The target was a DUF306 domain-containing protein from Bacteroidota, possibly one domain of a longer chain. Its site was a patch of beta strands and adjoining loops, mixing hydrophobic side chains with charged ones.

Target sequence: MINRFLLIFALVTFFCCQKEDFQNNLAETILGNWNIEEGGNFFFEKDSFSASLGCNTFFGEIKITDETINFYLIASTKIGCNDQLRQLEEQFVLLLENSTLIFNIDENLAKLYNSERELIFTLYRK

The starting design, a 65-residue minibinder: DEVVVEFEFTNGIEAVVRRRGKMYTLVLSRDGRELFRVRFYIKPGDYLEFYLQVRRALREYLRRQ

Co-folded model of the target and the binder:
Amino acid sequence: MINRFLLIFALVTFFCCQKEDFQNNLAETILGNWNIEEGGNFFFEKDSFSASLGCNTFFGEIKITDETINFYLIASTKIGCNDQLRQLEEQFVLLLENSTLIFNIDENLAKLYNSERELIFTLYRK
Amino acid sequence: DEVVVEFEFTNGIEAVVRRRGKMYTLVLSRDGRELFRVRFYIKPGDYLEFYLQVRRALREYLRRQ
Repeated sequence: MINRFLLIFALVTFFCCQKEDFQNNLAETILGNWNIEEGGNFFFEKDSFSASLGCNTFFGEIKITDETINFYLIASTKIGCNDQLRQLEEQFVLLLENSTLIFNIDENLAKLYNSERELIFTLYRK
Repeated sequence: DEVVVEFEFTNGIEAVVRRRGKMYTLVLSRDGRELFRVRFYIKPGDYLEFYLQVRRALREYLRRQ
């Protein structure tokens, strides 16, 4: 007589594990290439980012936890920019450095807020 | 030696990667003073891959402090 009891339990546990993997990947929704509404781009990977506002390229370490993202070890290329871009790049660094941003994604639209719930970036998926 | 990449961290540390043949030399400095250097081989890639090598070197330097 074949015991079906063990097969049923194995299938149920396997199915439950796969379902949890789908639900636990919400943080991956920010990954990839994004255009910044006012110009420039972000590229997010699992533990690093790159970005450009039209002159230098910025790089850094990121930590994504749930719907938050933190930025560390920010560096840039050393290209000379006009005054407007240099000032914009300085402000960009200040917005990221030692900041926790909260992201809200609806398909191809991402909004990033600071801890005071002020909108910092609006991103469109490339 | 050819300069391939120059990065500046927000904390004032600068990184310069120079190439000679297949060998890359990465030098970390601050205010013109050398802090750390390492040599490595890497395959051709983008600036992000160079940043990751620089970050590794920076972490090693900081660990030794």

The binder's first strand and the following loop made backbone hydrogen bonds to the target's S76 and I74, while its helix lay over the target's F59, G60 and L73 and reached the acidic D47 and E61. All structures and outcomes here came from computational prediction, and real binding may differ. Each mutant was built on the running best and compared with it.

## Mutant 1: positions 8 and 58

Changing E to L at position 8 and L to I at position 58 was predicted to be very harmful. In the binder's strand, E8 had hydrogen-bonded to the backbone of target S76 and rested against K78, while L58, in the helix, only grazed target L73. The mutant could not be placed reliably. Leucine can make the same backbone bond, so losing an acid beside a lysine may have mattered.

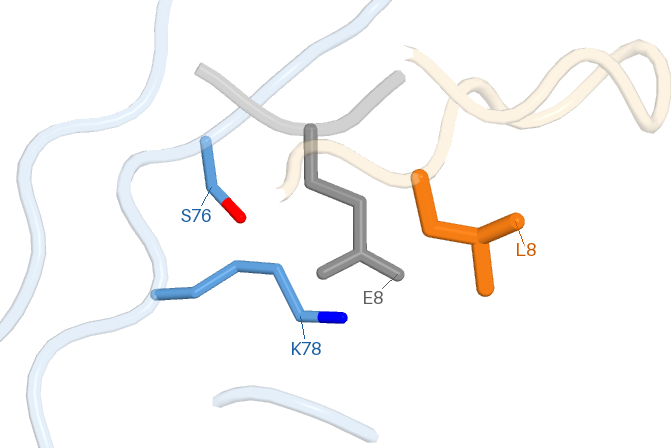
E to L at binder position 8 near target S76 and K78, with the old side chain gray, the new one orange and target residues blue. The close-ups each come from a single predicted structure, whose polar contacts are dashed; only those that persist from model to model count as bonds in the text.

## Mutant 2: positions 6 and 10

E to S at position 6, with T to V at position 10, gave a large predicted loss. Binder E6 had only brushed target S76, T77 and K78, but the loop residue T10 had touched and hydrogen-bonded to both I74 and E97. Valine has threonine's shape without its hydroxyl, a possible cost beside a glutamate, though the mutant's position was too uncertain to tell.

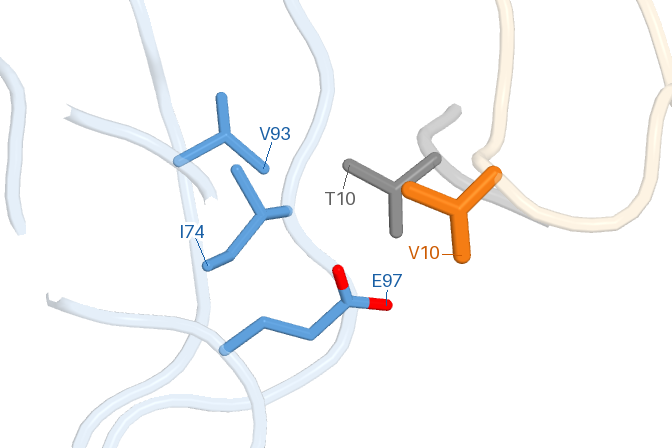
T to V at binder position 10, overlaid on the earlier design's pose, with target I74, V93 and E97.

## Mutant 3: positions 9 and 47

F to Y at position 9 and Y to D at position 47 were together predicted to be harmful. The binder's F9 had lain against target L73 and A75, and its helical Y47 against F59 and T77. No dependable binding mode emerged. Aspartate was the more drastic substitution, putting a charge where a ring had covered a largely nonpolar surface.

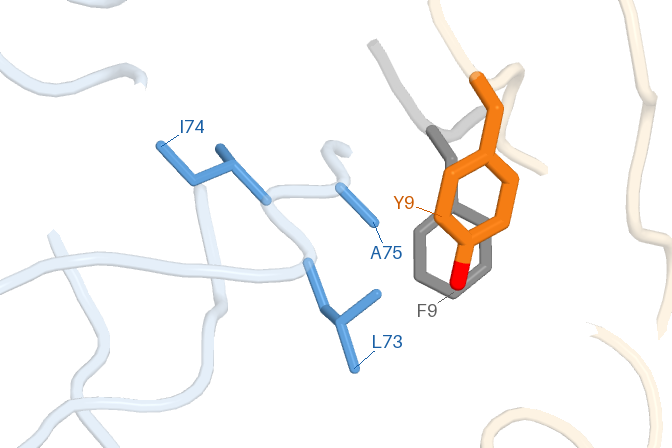
F to Y at binder position 9, overlaid on the earlier design's pose, with target L73, I74 and A75.

## Mutant 4: positions 7 and 48

A large predicted loss followed F to Y at position 7 and L to H at position 48. Both binder residues had touched target F59, with F7 also reaching T77 and L48 reaching F43. Each mutation brought polar atoms to this hydrophobic patch, which may be why the model found no convincing placement.

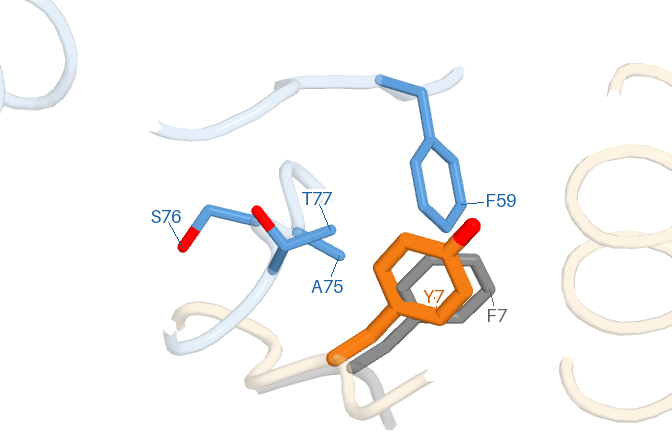
F to Y at binder position 7, with target F59, A75, S76 and T77.

## Mutant 5: positions 9 and 47

F to M at position 9, paired with Y to M at position 47, was predicted to be strongly harmful. The binder lost the rings that had covered target L73 and A75 on one side and F59 and T77 on the other, and its docking became uncertain. Methionine is hydrophobic but flexible, so at least one of these spots may have needed a flat, rigid side chain.

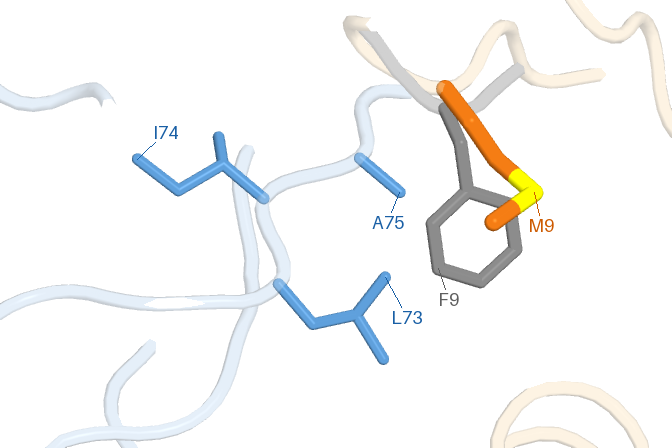
F to M at binder position 9, with target L73, I74 and A75.

## Mutant 6: positions 9 and 50

Changing F to Y at both position 9 and position 50 was predicted to be helpful. Binder Y9 kept the contacts with target L73 and A75 and added I74, while position 50, in the helix, had no lasting target contact before or after. Elsewhere, binder Y51 lost its contact with target A75 and its hydrogen bond to L73, and binder R55 also left L73.

The broader coverage by Y9 may have helped, but neither mutation was tried alone. The result did cast suspicion on the aspartate in mutant 3. Both tyrosines entered the running best.

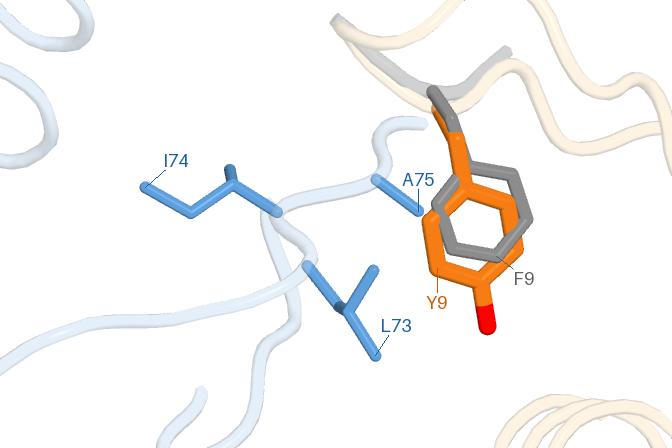
F to Y at binder position 9, with target L73, I74 and A75.

## Mutant 7: positions 36 and 45

F to A at position 36 and G to P at position 45 produced a predicted gain. Neither position, in the binder's fourth strand and a loop respectively, touched the target consistently before or after, so contacts did not explain it. Proline might have stiffened the loop leading into the helix. Both mutations were carried forward.

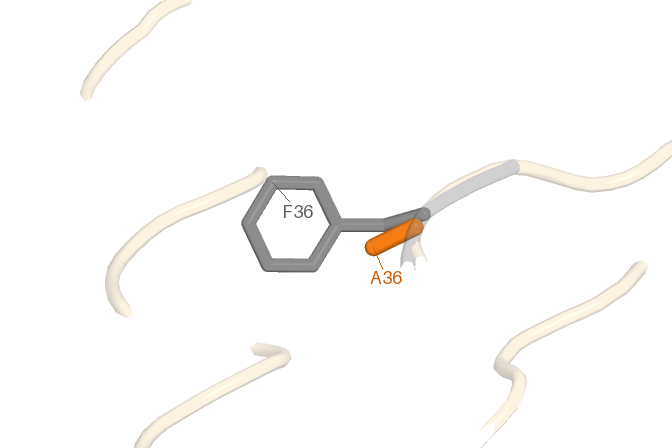
F to A at binder position 36, with no target residue close enough to draw.

## Mutant 8: positions 51 and 59

Y to M at position 51 and R to H at position 59 were predicted to be very harmful. The binder's Y51 had covered target F59 and G60 and hydrogen-bonded to the G60 backbone, whereas methionine reached only F59. Binder R59 had formed salt bridges with target D47 and E61, but the shorter, mostly neutral histidine only touched and hydrogen-bonded to E61. Binder Y47 and L48 also lost target F59, and Y9 lost I74, suggesting a wider loosening.

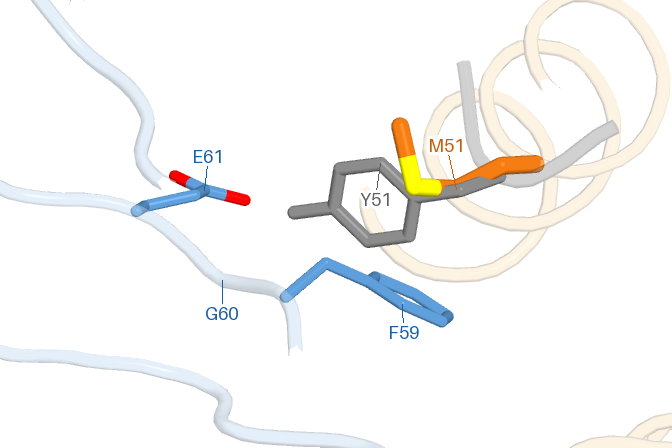
Y to M at binder position 51, with target F59, G60 and E61.

## Mutant 9: positions 48 and 51

L to I at position 48, with Y to N at position 51, brought a large predicted loss. Both helix residues had rested on target F59, and afterwards the binder had no trustworthy placement. Small, polar asparagine probably could not replace a ring over target F59 and G60, and beta-branched isoleucine is less suited to a helix than leucine.

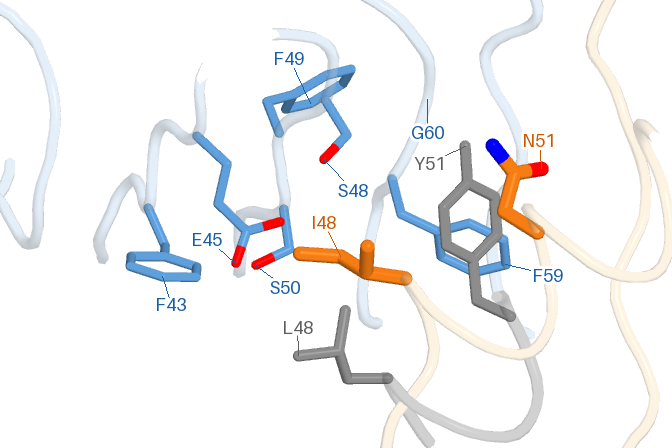
Y to N at binder position 51 and L to I at position 48, with target residues including F43, S48, F59 and G60.

## Mutant 10: positions 8 and 55

Changing E to M at position 8 and R to Y at position 55 was predicted to do serious harm. Binder E8 had sat beside target K78, while R55, in the helix, had formed a salt bridge with target D47 and leaned on E61. The mutant's docking was unresolved, perhaps because both mutations removed a charge that complemented the target.

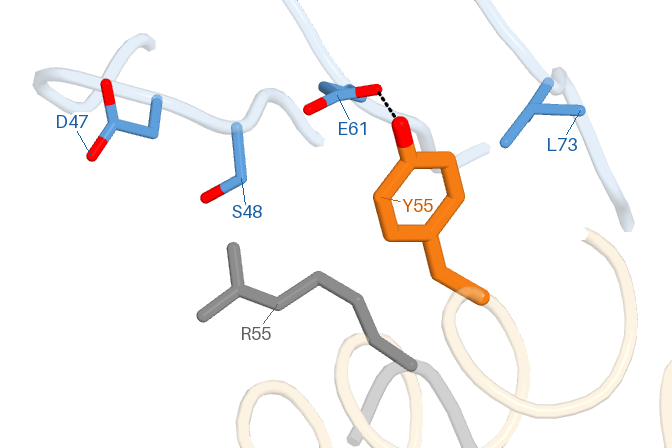
R to Y at binder position 55, with target D47, S48, E61 and L73.

## Mutant 11: positions 6 and 8

E to Q at position 6 and E to D at position 8 gave a predicted loss. Both strand positions still touched target K78, and binder D8 kept the backbone bond to S76 while adding a salt bridge to K78. Binder F7 also gained a contact with target S76. These contacts did not account for the loss, though aspartate's poor fit to beta strands or the missing charge at position 6 might have.

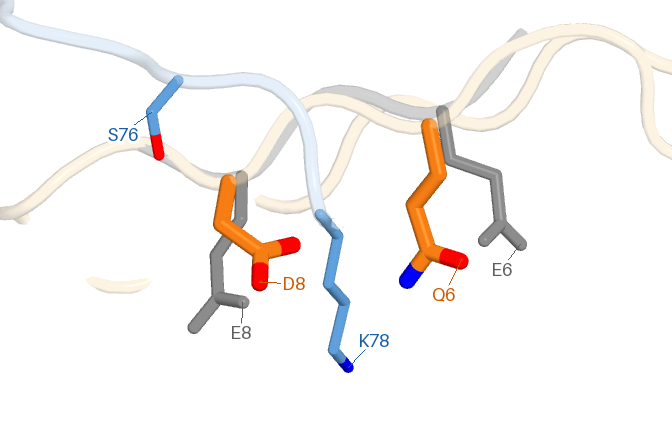
E to D at binder position 8 and E to Q at position 6, with target S76 and K78.

## Mutant 12: positions 10 and 58

T to W at position 10 and L to W at position 58 were predicted to be harmful. Binder W10 reached target V93 and L94 but gave up threonine's contacts and hydrogen bonds with I74 and E97. Binder W58 touched target L73, as leucine had, while R55 and R59 both lost their hold on target E61. The new hydrophobic contacts apparently did not repay the lost polar ones.

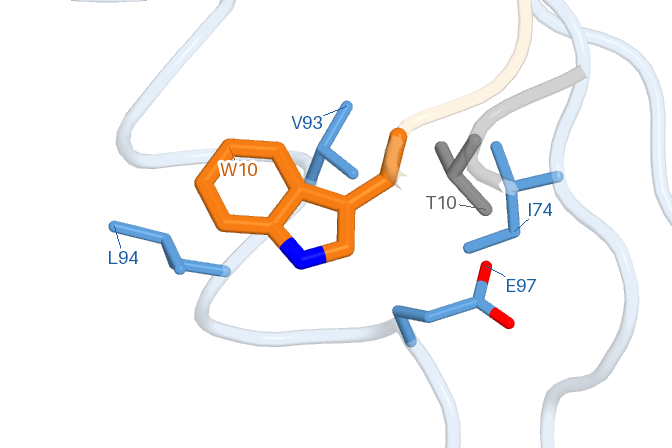
T to W at binder position 10, with target I74, V93, L94 and E97.

## Mutant 13: position 51

On its own, Y to W at position 51 was predicted to be helpful. Tryptophan kept the contacts with target F59 and G60 and extended to S48, although tyrosine's hydrogen bond to G60 disappeared. Binder R55 also gained a salt bridge with target E61. Glycine has no side chain and leaves room for a broad ring, so coverage probably mattered more here than that hydrogen bond. W51 joined the running best.

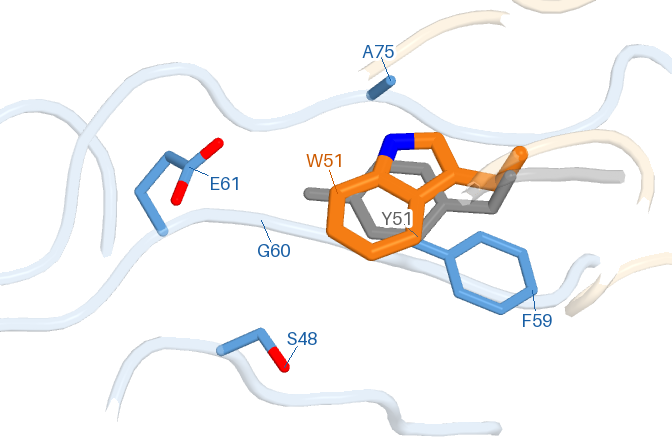
Y to W at binder position 51, with target S48, F59, G60, E61 and A75.

## Mutant 14: position 47

The single mutation Y to D at position 47 caused a large predicted loss. The binder's aspartate still touched target F59 but no longer reached T77. A short, charged side chain is costly to shield from water and probably made a poor cover for a phenyl ring. This supported the suspicion about mutant 3.

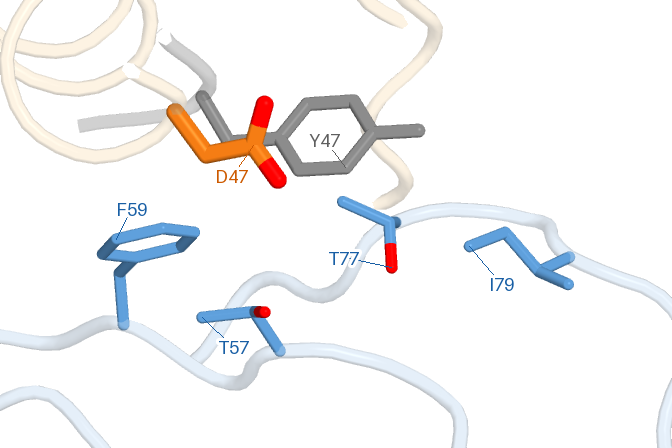
Y to D at binder position 47, with target T57, F59, T77 and I79.

## Mutant 15: positions 9 and 48

Y to T at position 9, alongside L to F at position 48, was predicted to be very harmful. Binder T9 kept only target A75, losing L73 and I74, while F48 spread from target F59 onto F43, E45, S48 and S50.

Neighboring contacts shifted too. Binder W51 traded target S48 for A75, R55 hydrogen-bonded to target S48, and E8 gained a salt bridge to target K78 as R59 lost one to target D47. Uncovering target L73 and I74 may have outweighed the additions, or the larger F48 may have crowded the helix.

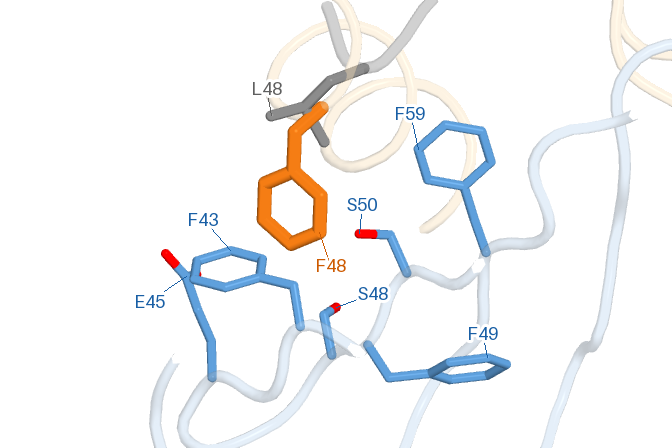
L to F at binder position 48, with target residues including F43, E45, S48, S50 and F59.

## Mutant 16: positions 7 and 58

F to Y at position 7 and L to Q at position 58 led to a large predicted loss. Binder F7 had lain against target F59 and T77, with L58 just skimming L73, and the mutant found no reliable fit. As in mutant 4, tyrosine's hydroxyl may have been unwelcome, though glutamine could also have disturbed the binder's own packing.

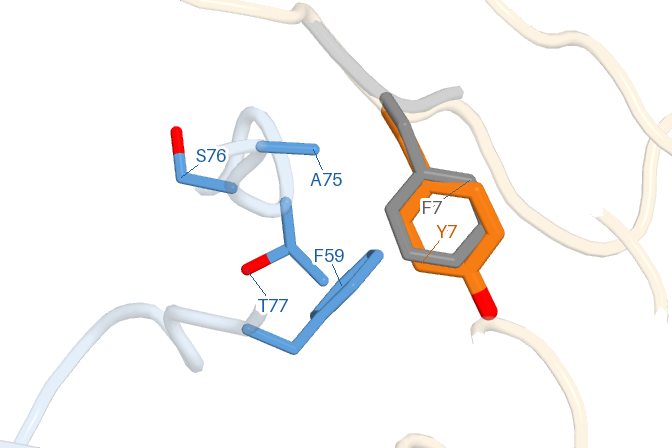
F to Y at binder position 7, with target F59, A75, S76 and T77.

## Mutant 17: positions 7 and 47

Changing F to N at position 7 and Y to F at position 47 was predicted to be severely harmful. Both binder rings had rested on target F59 and T77, and the new complex was too uncertain to interpret. Position 47 lost only a hydroxyl, so replacing a whole ring with a polar amide at position 7 seemed the likelier cause.

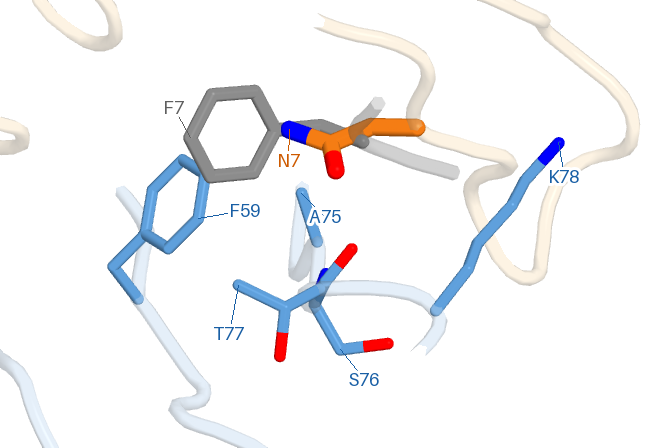
F to N at binder position 7, with target F59, A75, S76, T77 and K78.

## What this target wants

The best design was mutant 13, which carried Y9, A36, P45, Y50 and W51. It was predicted to be far better than the start, with a confidently modelled interface.

Final sequence: DEVVVEFEYTNGIEAVVRRRGKMYTLVLSRDGRELARVRFYIKPPDYLEYWLQVRRALREYLRRQ

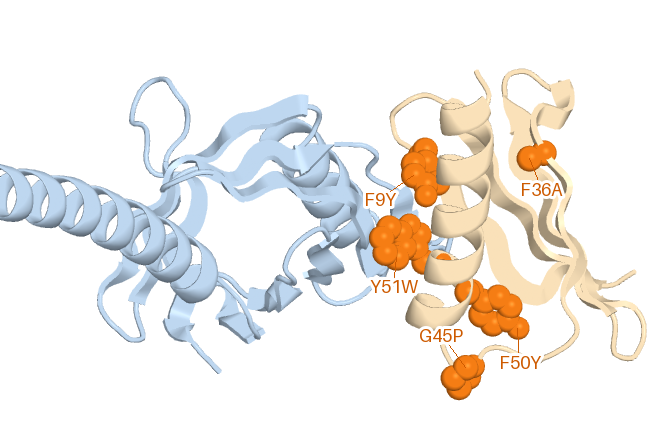
The final complex, with the target pale blue, the binder pale orange and side chains that differ from the start as orange spheres.

The predictions favored hydrophobic cover around target F59, supplied by the binder's F7, Y47, L48 and W51. Evidence was firmest for the two positions mutated alone, where tryptophan beat tyrosine at 51 and tyrosine far outdid aspartate at 47. An aromatic ring at binder position 9 appeared to suit target L73, I74 and A75.

Around that core, the predictions favored backbone pairing from binder E8 and T10 to target S76 and I74, glutamates at binder positions 6 and 8 beside target K78, and the binder's R55 and R59 facing target D47 and E61. These preferences rested on paired mutations and were less certain. The changes to avoid, by the same predictions, were shrinking the interface rings, adding polar groups against target F59, and trading complementary charges or hydrogen bonds at the rim for extra bulk.